Side-chain swaps in a minibinder against a Lysinibacillus protein

The target is a transcriptional activator domain-containing protein from Lysinibacillus.

Target sequence: MDIERAEALLQDYRGEFMATMAYPIASKANLMNKLFTQLLKELAHYYEQVQDVKNLERSLLIDLKLNPYSDQAVQQLIKHYANIGNRAEAIKIYRSF

Starting binder sequence: SEEEEAEDEEAIQIAEPIQSGIDKLKYIFSLLTDDGAKKFIRLFIQALRDEVHAFQKAIKTPLAVLLFKEALEELDELEADVNS

This is the structural model for those sequences.
């Protein structure tokens, strides 16, 4: 089920990357980061669907590690810890960012 | 030559984001090894491999050959780990 969505993301990435070949764009790194951010969102969504709480938490921690100033990554992690009843970790994340 | 230097710079600008993507895939797999994660990682490996193959056809300076060969070797190693 998630395979079709992942394939669509990768085809969009390839199309955007190839479109920039005629114009040297310093933002190829930004395009890669956008794709990885979306990949981590798809993984988190998958783990929510299959109720894999531990791998959901890991995917959110990876997103924050790779995007340490992302308000979205921080808020998703706080929400996750609140949802599973781990208030200490939710408060710790809130104070660290 | 100046043309060769320009091609080398272009190869570096292509290889750096690809290498960063490989490093991120390795990091993700170090923490997420379930079948769902493996499927996503395999798709991404193939997309990166296809990008390297496309650029190999366009840039053939010795530096570009080295950078793209190293990226493909790292992708092959990661795929072997994912499939093991």
């Amino acid at each position: 089920m998630d395979i079709e969505r992942a394939e669509a993301l990768l085809q969009d990435y390839r199309g955007e990357f190839m479109a920039t070949m005629a114009y040297p764009i310093a933002s190829k790194a930004n395009l890669m980061n956008k794709l990885f951010t979306q990949l981590l969102k798809e993984l988190a969504h998958y783990y929510e669907q299959v109720q894999d709480v531990k791998n959901l938490e890991r995917s959110l921690l990876i997103d924050l590690k790779l995007n340490p100033y992302s308000d979205q990554a921080v808020q998703q992690l706080i929400k996750h810890y609140a949802n599973i009843g781990n208030r200490a970790e939710a408060i710790k994340i809130y104070r660290s960012f | 030559s100046e043309e060769e230097e320009a091609e080398d710079e272009e190869a570096i600008q292509i290889a750096e984001p690809i290498q960063s993507g490989i490093d991120k895939l390795k990091y993700i797999f170090s923490l997420l090894t379930d079948d769902g994660a493996k499927k996503f990682i395999r798709l991404f490996i193939q997309a990166l491999r296809d990008e390297v193959h496309a650029f190999q056809k366009a840039i053939k300076t010795p530096l570009a050959v080295l950078l793209f060969k190293e990226a493909l070797e790292e992708l092959d190693e990661l795929e072997a780990d994912v499939n093991s």

All structures and effects described here come from comparing computed predictions, and none has been measured.

1. The first swap is D34F, in the loop between the binder's helices, where D34 hydrogen-bonds to the target's Y47 and rests against it. The binder's predicted grip on the target loosens sharply. The variant has no reliable modelled placement on the target, so there are no new contacts to read. Phenylalanine lacks both the charge and the hydrogen-bonding oxygens of aspartate, and either loss could matter.

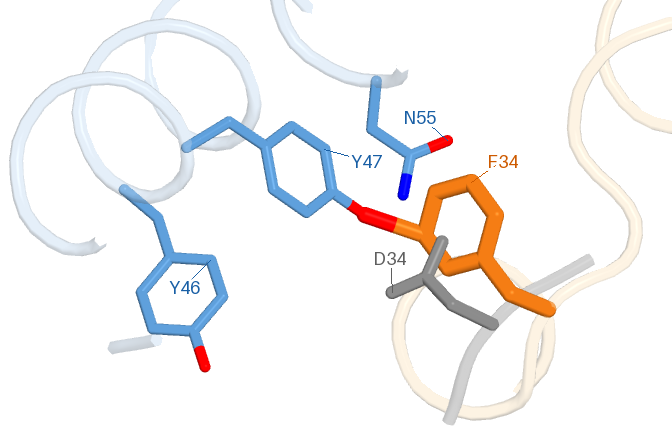
D34F near target Y46, Y47 and N55, with the old side chain in gray, the new one in orange and the target's residues in blue. In every panel, a dashed line is a polar contact in that particular model; some don't hold up in repeat predictions, and the text doesn't count them.

2. D34L puts leucine in place of the same loop aspartate, the partner of target Y47. Introducing it greatly decreases predicted affinity. Again the complex cannot be modelled with confidence. Leucine is much closer to aspartate in size and shape, which suggests that the trouble lies in the lost polar chemistry more than in bulk.

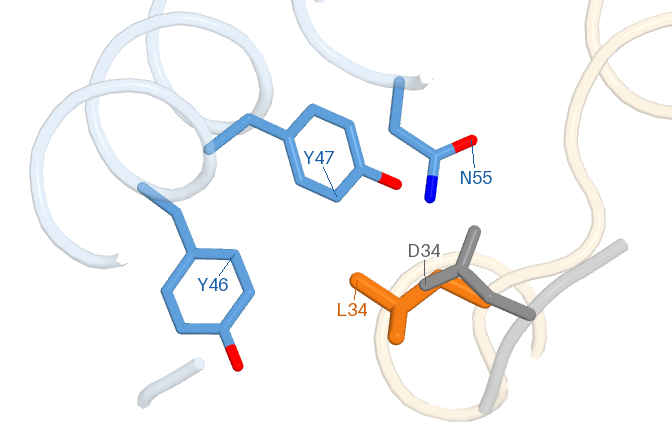
D34L in the binder's loop, beside target Y46, Y47 and N55.

3. L32P changes a nearby loop residue, a leucine that nestles among target Y47, N55, R58, S59 and I62. With proline introduced, predicted affinity falls steeply. No dependable bound arrangement emerges. Proline has less reach than leucine and restricts the backbone, so it may both vacate this patch and distort the loop.

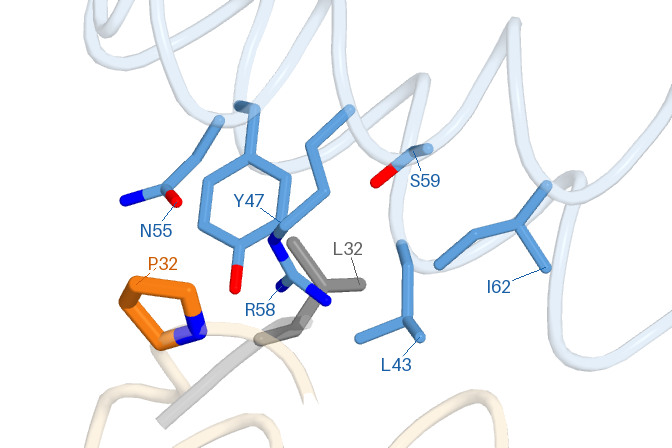
L32P with target L43, Y47, N55, R58, S59 and I62.

4. E51S shortens a glutamate in the binder's second helix that lies against target F17. Incorporating it is predicted to leave affinity about the same, and the parent is retained. The serine only grazes target Y13, R14 and F17, while binder A47 picks up a contact with Y13. In this parent, the long acidic side chain seems to offer little net benefit.

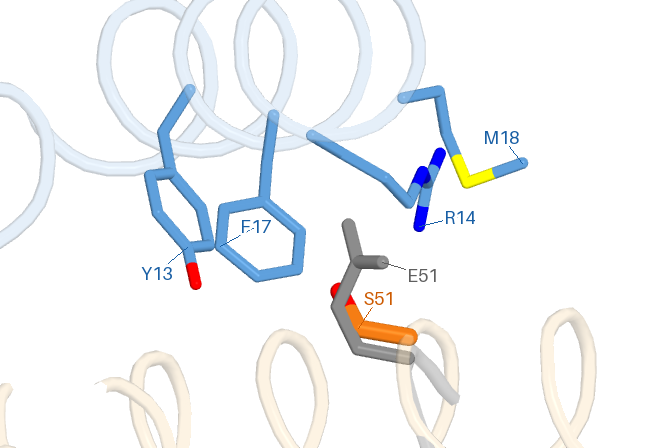
E51S facing target Y13, R14, F17 and M18.

5. L32R brings a positive charge to the loop position where leucine touches target Y47, N55, R58, S59 and I62. Predicted affinity after the swap stands far below that of the parent. The binder's position becomes too uncertain to assign contacts. A plausible reason is that arginine is too long for the site and carries its charge close to the like charge of target R58.

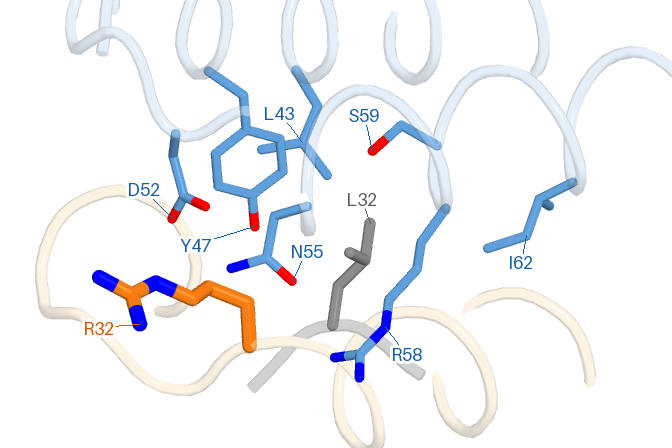
L32R among target L43, Y47, D52, N55, R58, S59 and I62.

6. The binder is altered by L32Y, which offers an aromatic ring to the same patch between target Y47 and I62. Its modelled grip is thereby loosened. Tyrosine still meets target Y47, N55 and R58 and hydrogen-bonds to S59, and the backbone of binder L31 gains a hydrogen bond to R58. However, position 32 no longer touches target I62, and binder K24 and Y27 lose target L66 and K65, respectively. The ring may nudge the first helix aside, costing more than the new bonds return.

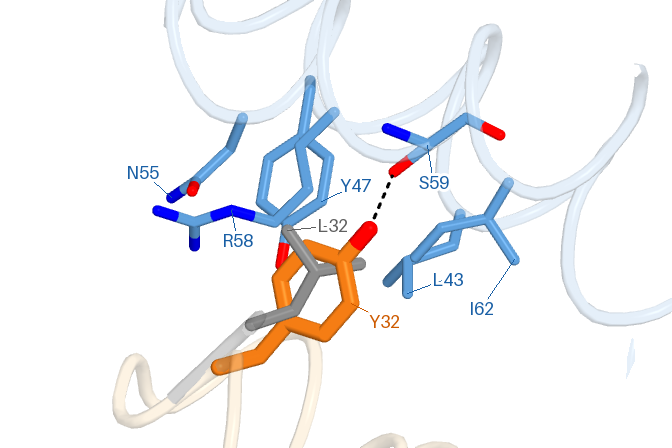
L32Y alongside target Y47, N55, R58, S59 and I62.

7. G36M adds a side chain near the start of the binder's second helix, where glycine hardly reaches target Y46. Introducing it increases predicted affinity, and this variant becomes the parent. The methionine now lies against Y46. Its flexible, nonpolar chain suits an aromatic surface and probably fills space that glycine leaves empty. Replacing glycine may also steady the helix.

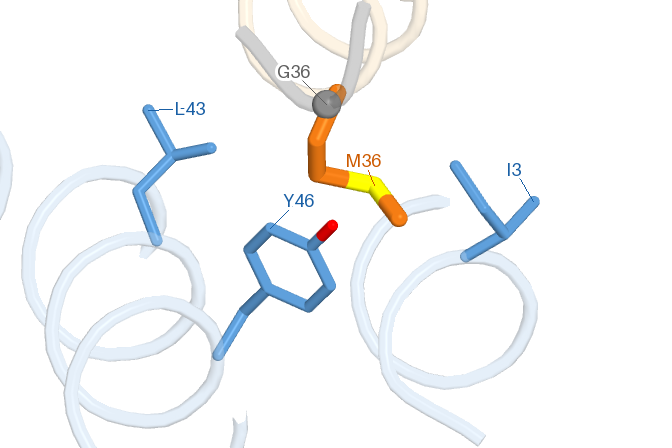
G36M near target I3, L43 and Y46.

8. D34Q exchanges the loop aspartate, which touches and hydrogen-bonds to target Y47, for a longer, neutral amide. With glutamine introduced, computed affinity falls a long way. A hydrogen bond to Y47 survives, but the packing against that residue goes, and binder L32 loses target S59. A hydrogen bond alone is apparently not enough. Taken with D34F and D34L, this suggests that the loop depends on aspartate's charge, its compact polar shape, or both.

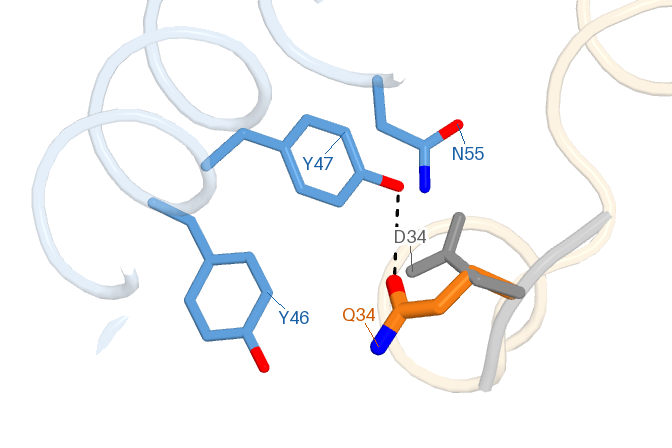
D34Q next to target Y46, Y47 and N55.

9. L32V trims the leucine that spans target Y47, N55, R58, S59 and I62 to a smaller nonpolar residue. Incorporating it is expected to reduce affinity. Valine reaches only Y47 and R58. Elsewhere, binder M36 and A54 gain contacts with target L43 and M21, but binder F40 loses target D2, and binder D34 ends up near the like charge of target D52. Being hydrophobic seems insufficient at position 32 without leucine's reach.

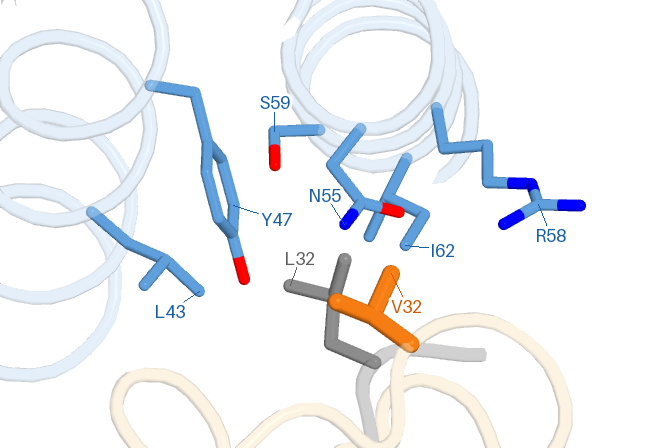
L32V set against target Y47, N55, R58, S59 and I62.

10. P17M replaces a proline in the binder's first helix that, in the current parent, touches target I25 and K28. Predicted affinity after the swap stands above that of the parent, so P17M is carried forward with G36M. Methionine keeps those neighbours and extends to target A29 and M32, while binder A54 meets target M21. The gain probably reflects wider nonpolar coverage, perhaps helped by removing a proline from a helix.

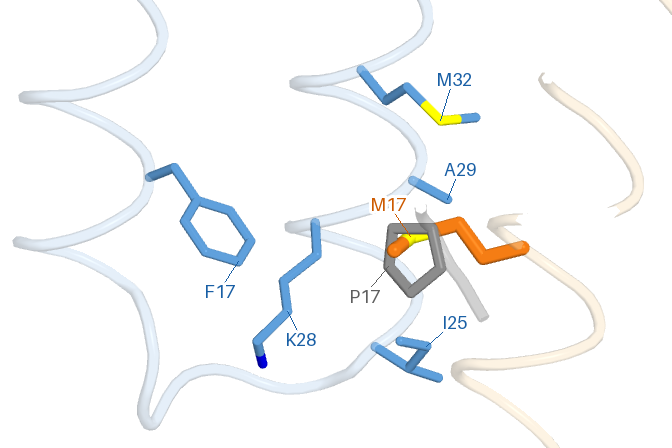
P17M with target F17, I25, K28, A29 and M32.

11. The binder is altered by M17W, enlarging the residue that now covers target I25, K28, A29 and M32. Its predicted grip stays much as it was, and the parent keeps methionine. Tryptophan holds on to target I25 and M32 and trades K28 and A29 for F17, while binder F55 loses target K28. This surface appears to accept large nonpolar side chains of different shapes, with no reward for extra bulk.

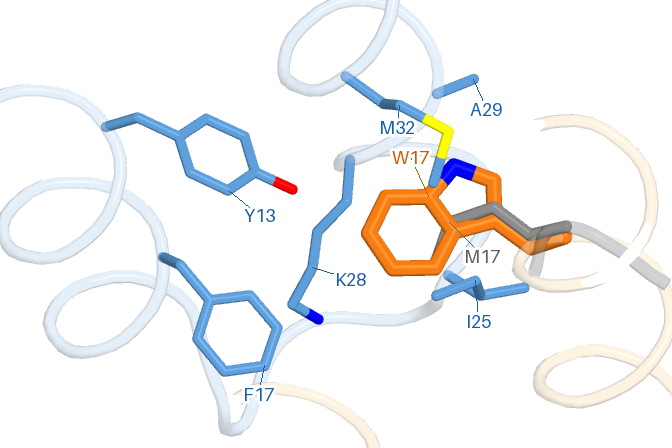
M17W beside target Y13, F17, I25, K28, A29 and M32.

12. L32H places a polar ring where the loop leucine contacts target Y47, N55, R58, S59 and I62. Introducing it decreases modelled affinity severely. Histidine hydrogen-bonds to N55 and S59 and sits against N55 and R58, but it leaves Y47 and I62. As with tyrosine, new hydrogen bonds seem a poor exchange for leucine's nonpolar fit.

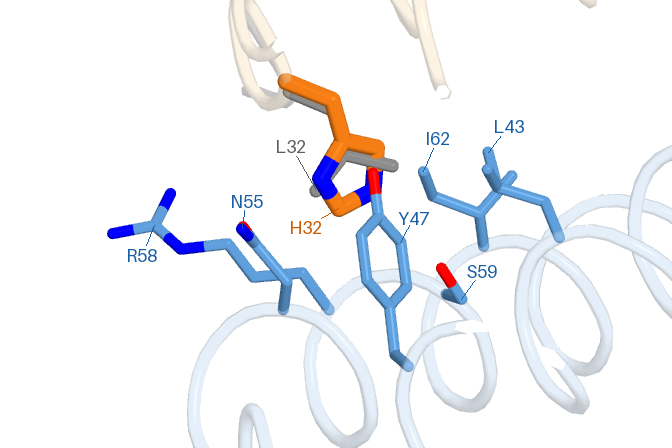
L32H amid target Y47, N55, R58, S59 and I62.

13. E51S returns, this time in a parent carrying G36M+P17M, where the glutamate hydrogen-bonds to target Y13 and touches both Y13 and F17. With serine introduced, predicted affinity rises, and the variant becomes the new parent. Serine keeps the hydrogen bond and the F17 contact. Binder I28, F40 and A54 gain target I62, F36 and F17, respectively, while binder L32 loses target S59 and F40 loses target E42. A smaller residue may let the helices settle differently. Since the same swap is neutral in variant 4, its benefit appears to depend on one or both methionines.

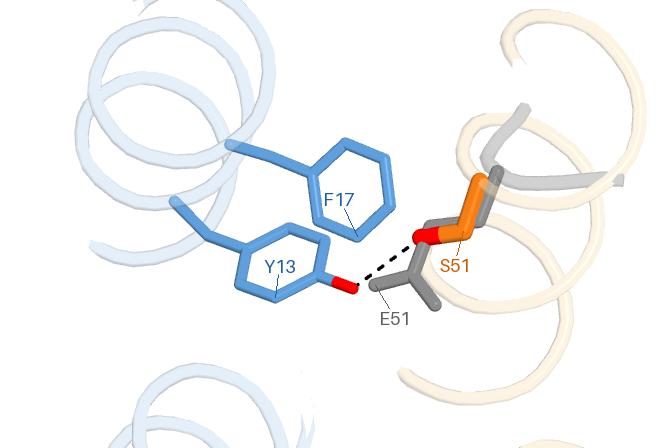
E51S next to target Y13 and F17.

14. M17A cuts the methionine lying across target I25, K28, A29 and M32 down to a methyl group. Incorporating it is predicted to reduce affinity. Alanine only brushes A29 and M32, and target M32 gains binder I18 as a neighbour while losing binder L48. Alanine is an excellent helix former, so methionine's advantage over proline probably involves its side-chain contacts and goes beyond helix repair.

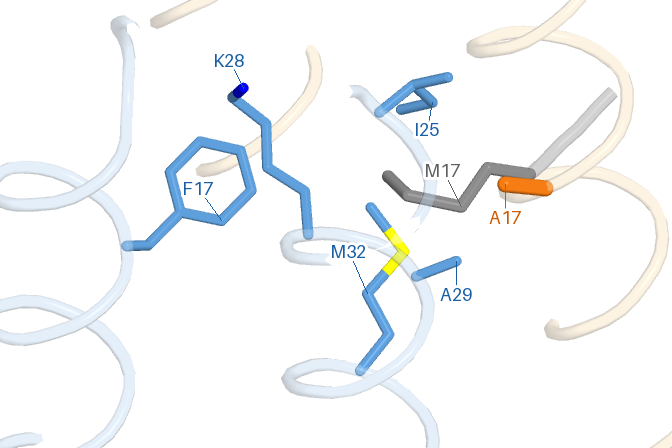
M17A facing target F17, I25, K28, A29 and M32.

15. F40M changes a second-helix phenylalanine surrounded by target M1, F36, L39, L40 and L43. Computed affinity after the swap stands roughly level with that of the parent, which keeps F40. Methionine reaches all the same residues, and binder L32 and L43 add contacts with target S59 and A6, respectively. This hydrophobic site seems to need filling, but not necessarily by an aromatic ring.

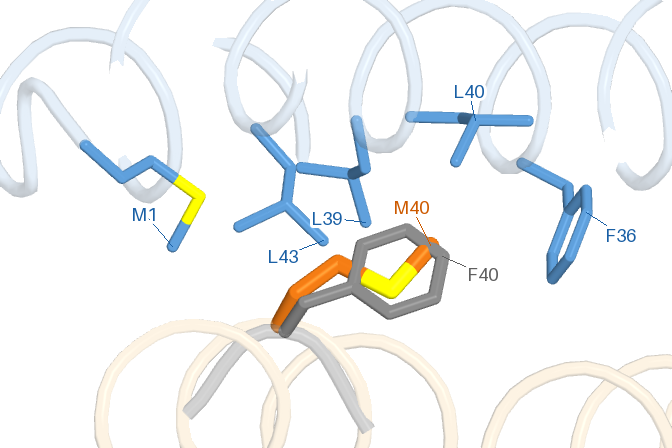
F40M among target M1, F36, L39, L40 and L43.

16. The binder is altered by A47R, at a second-helix alanine resting on target Y13. Its predicted hold on the target weakens. Arginine still touches Y13 but forms no salt bridge. Binder E10, M17 and L25 gain target M21, M18 and F36, respectively, whereas binder I28 loses target I62 and binder M36 loses target M1 and L43. The local contacts do not explain the result, though the distant changes hint that the long side chain shifts the whole binder.

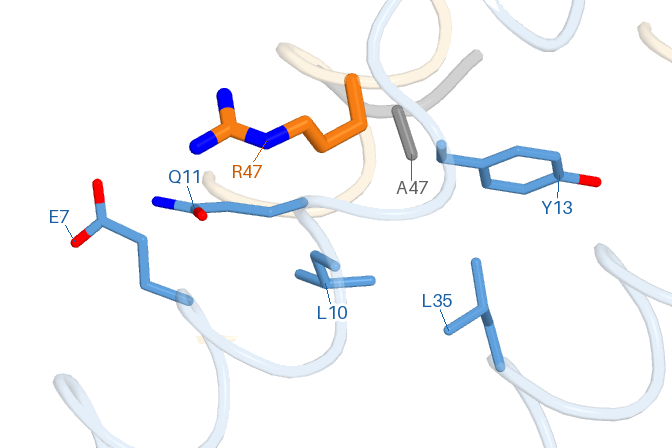
A47R near target E7, L10, Q11, Y13 and L35.

17. F44V shrinks a second-helix phenylalanine that presses on target M32, L35, F36 and L39. Introducing it decreases predicted affinity. Valine retains only F36. Binder L25 and L32 pick up target F36 and S59, while binder A54 loses target F17. The likeliest reason for the drop is that valine leaves much of this hydrophobic patch uncovered, and it is also less suited to a helix.

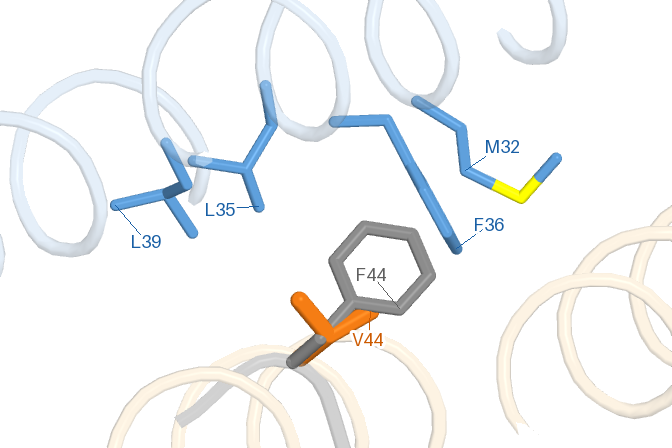
F44V with target M32, L35, F36 and L39.

The best design of the series carries P17M+G36M+E51S. It is predicted to bind far better than the starting binder, and its interface is modelled with confidence.

Final binder sequence: SEEEEAEDEEAIQIAEMIQSGIDKLKYIFSLLTDDMAKKFIRLFIQALRDSVHAFQKAIKTPLAVLLFKEALEELDELEADVNS

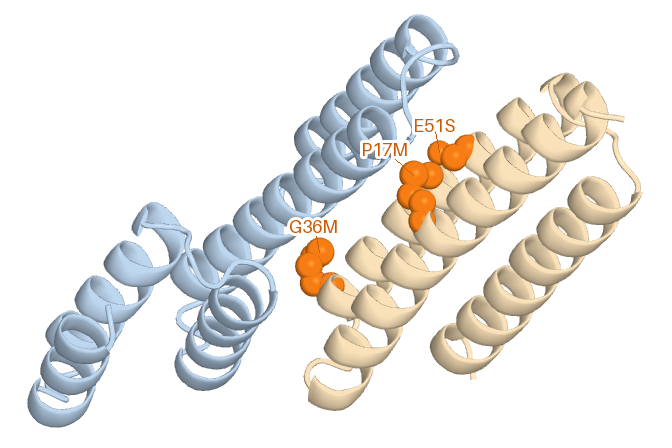
The whole final complex, with the target in pale blue, the binder in pale orange and the side chains changed by P17M+G36M+E51S as orange spheres.

Against this target, the predictions favor a binder that covers the nonpolar faces of its helices with sizeable hydrophobic side chains. Binder position 17 does best with methionine or tryptophan over target I25 and M32, and position 36 does better with methionine against target Y46 than with glycine. Binder positions 40 and 44 cover the patch around target F36 and L39. Phenylalanine and methionine serve about equally at 40, while phenylalanine is preferred to valine at 44.

The binder's loop is the least forgiving region tested. The predictions favor leucine at 32, reaching from target Y47 to I62, and aspartate at 34, hydrogen-bonded to Y47. Every replacement tried at either position lowers predicted affinity, even those that make hydrogen bonds. Near target Y13 and F17, small binder residues are favored: alanine at 47 and, once both methionines are present, serine at 51. The final model also has a hydrogen bond from binder K24 to target N33 and a salt bridge from binder D50 to target R14, though no variant tests their value.

The predictions argue against shrinking the binder's hydrophobic residues at 17, 32 and 44, placing arginine at 32 or 47, putting proline at 32, and giving up the aspartate at 34. They also disfavor trading a well-fitted nonpolar contact in the loop for extra hydrogen bonds.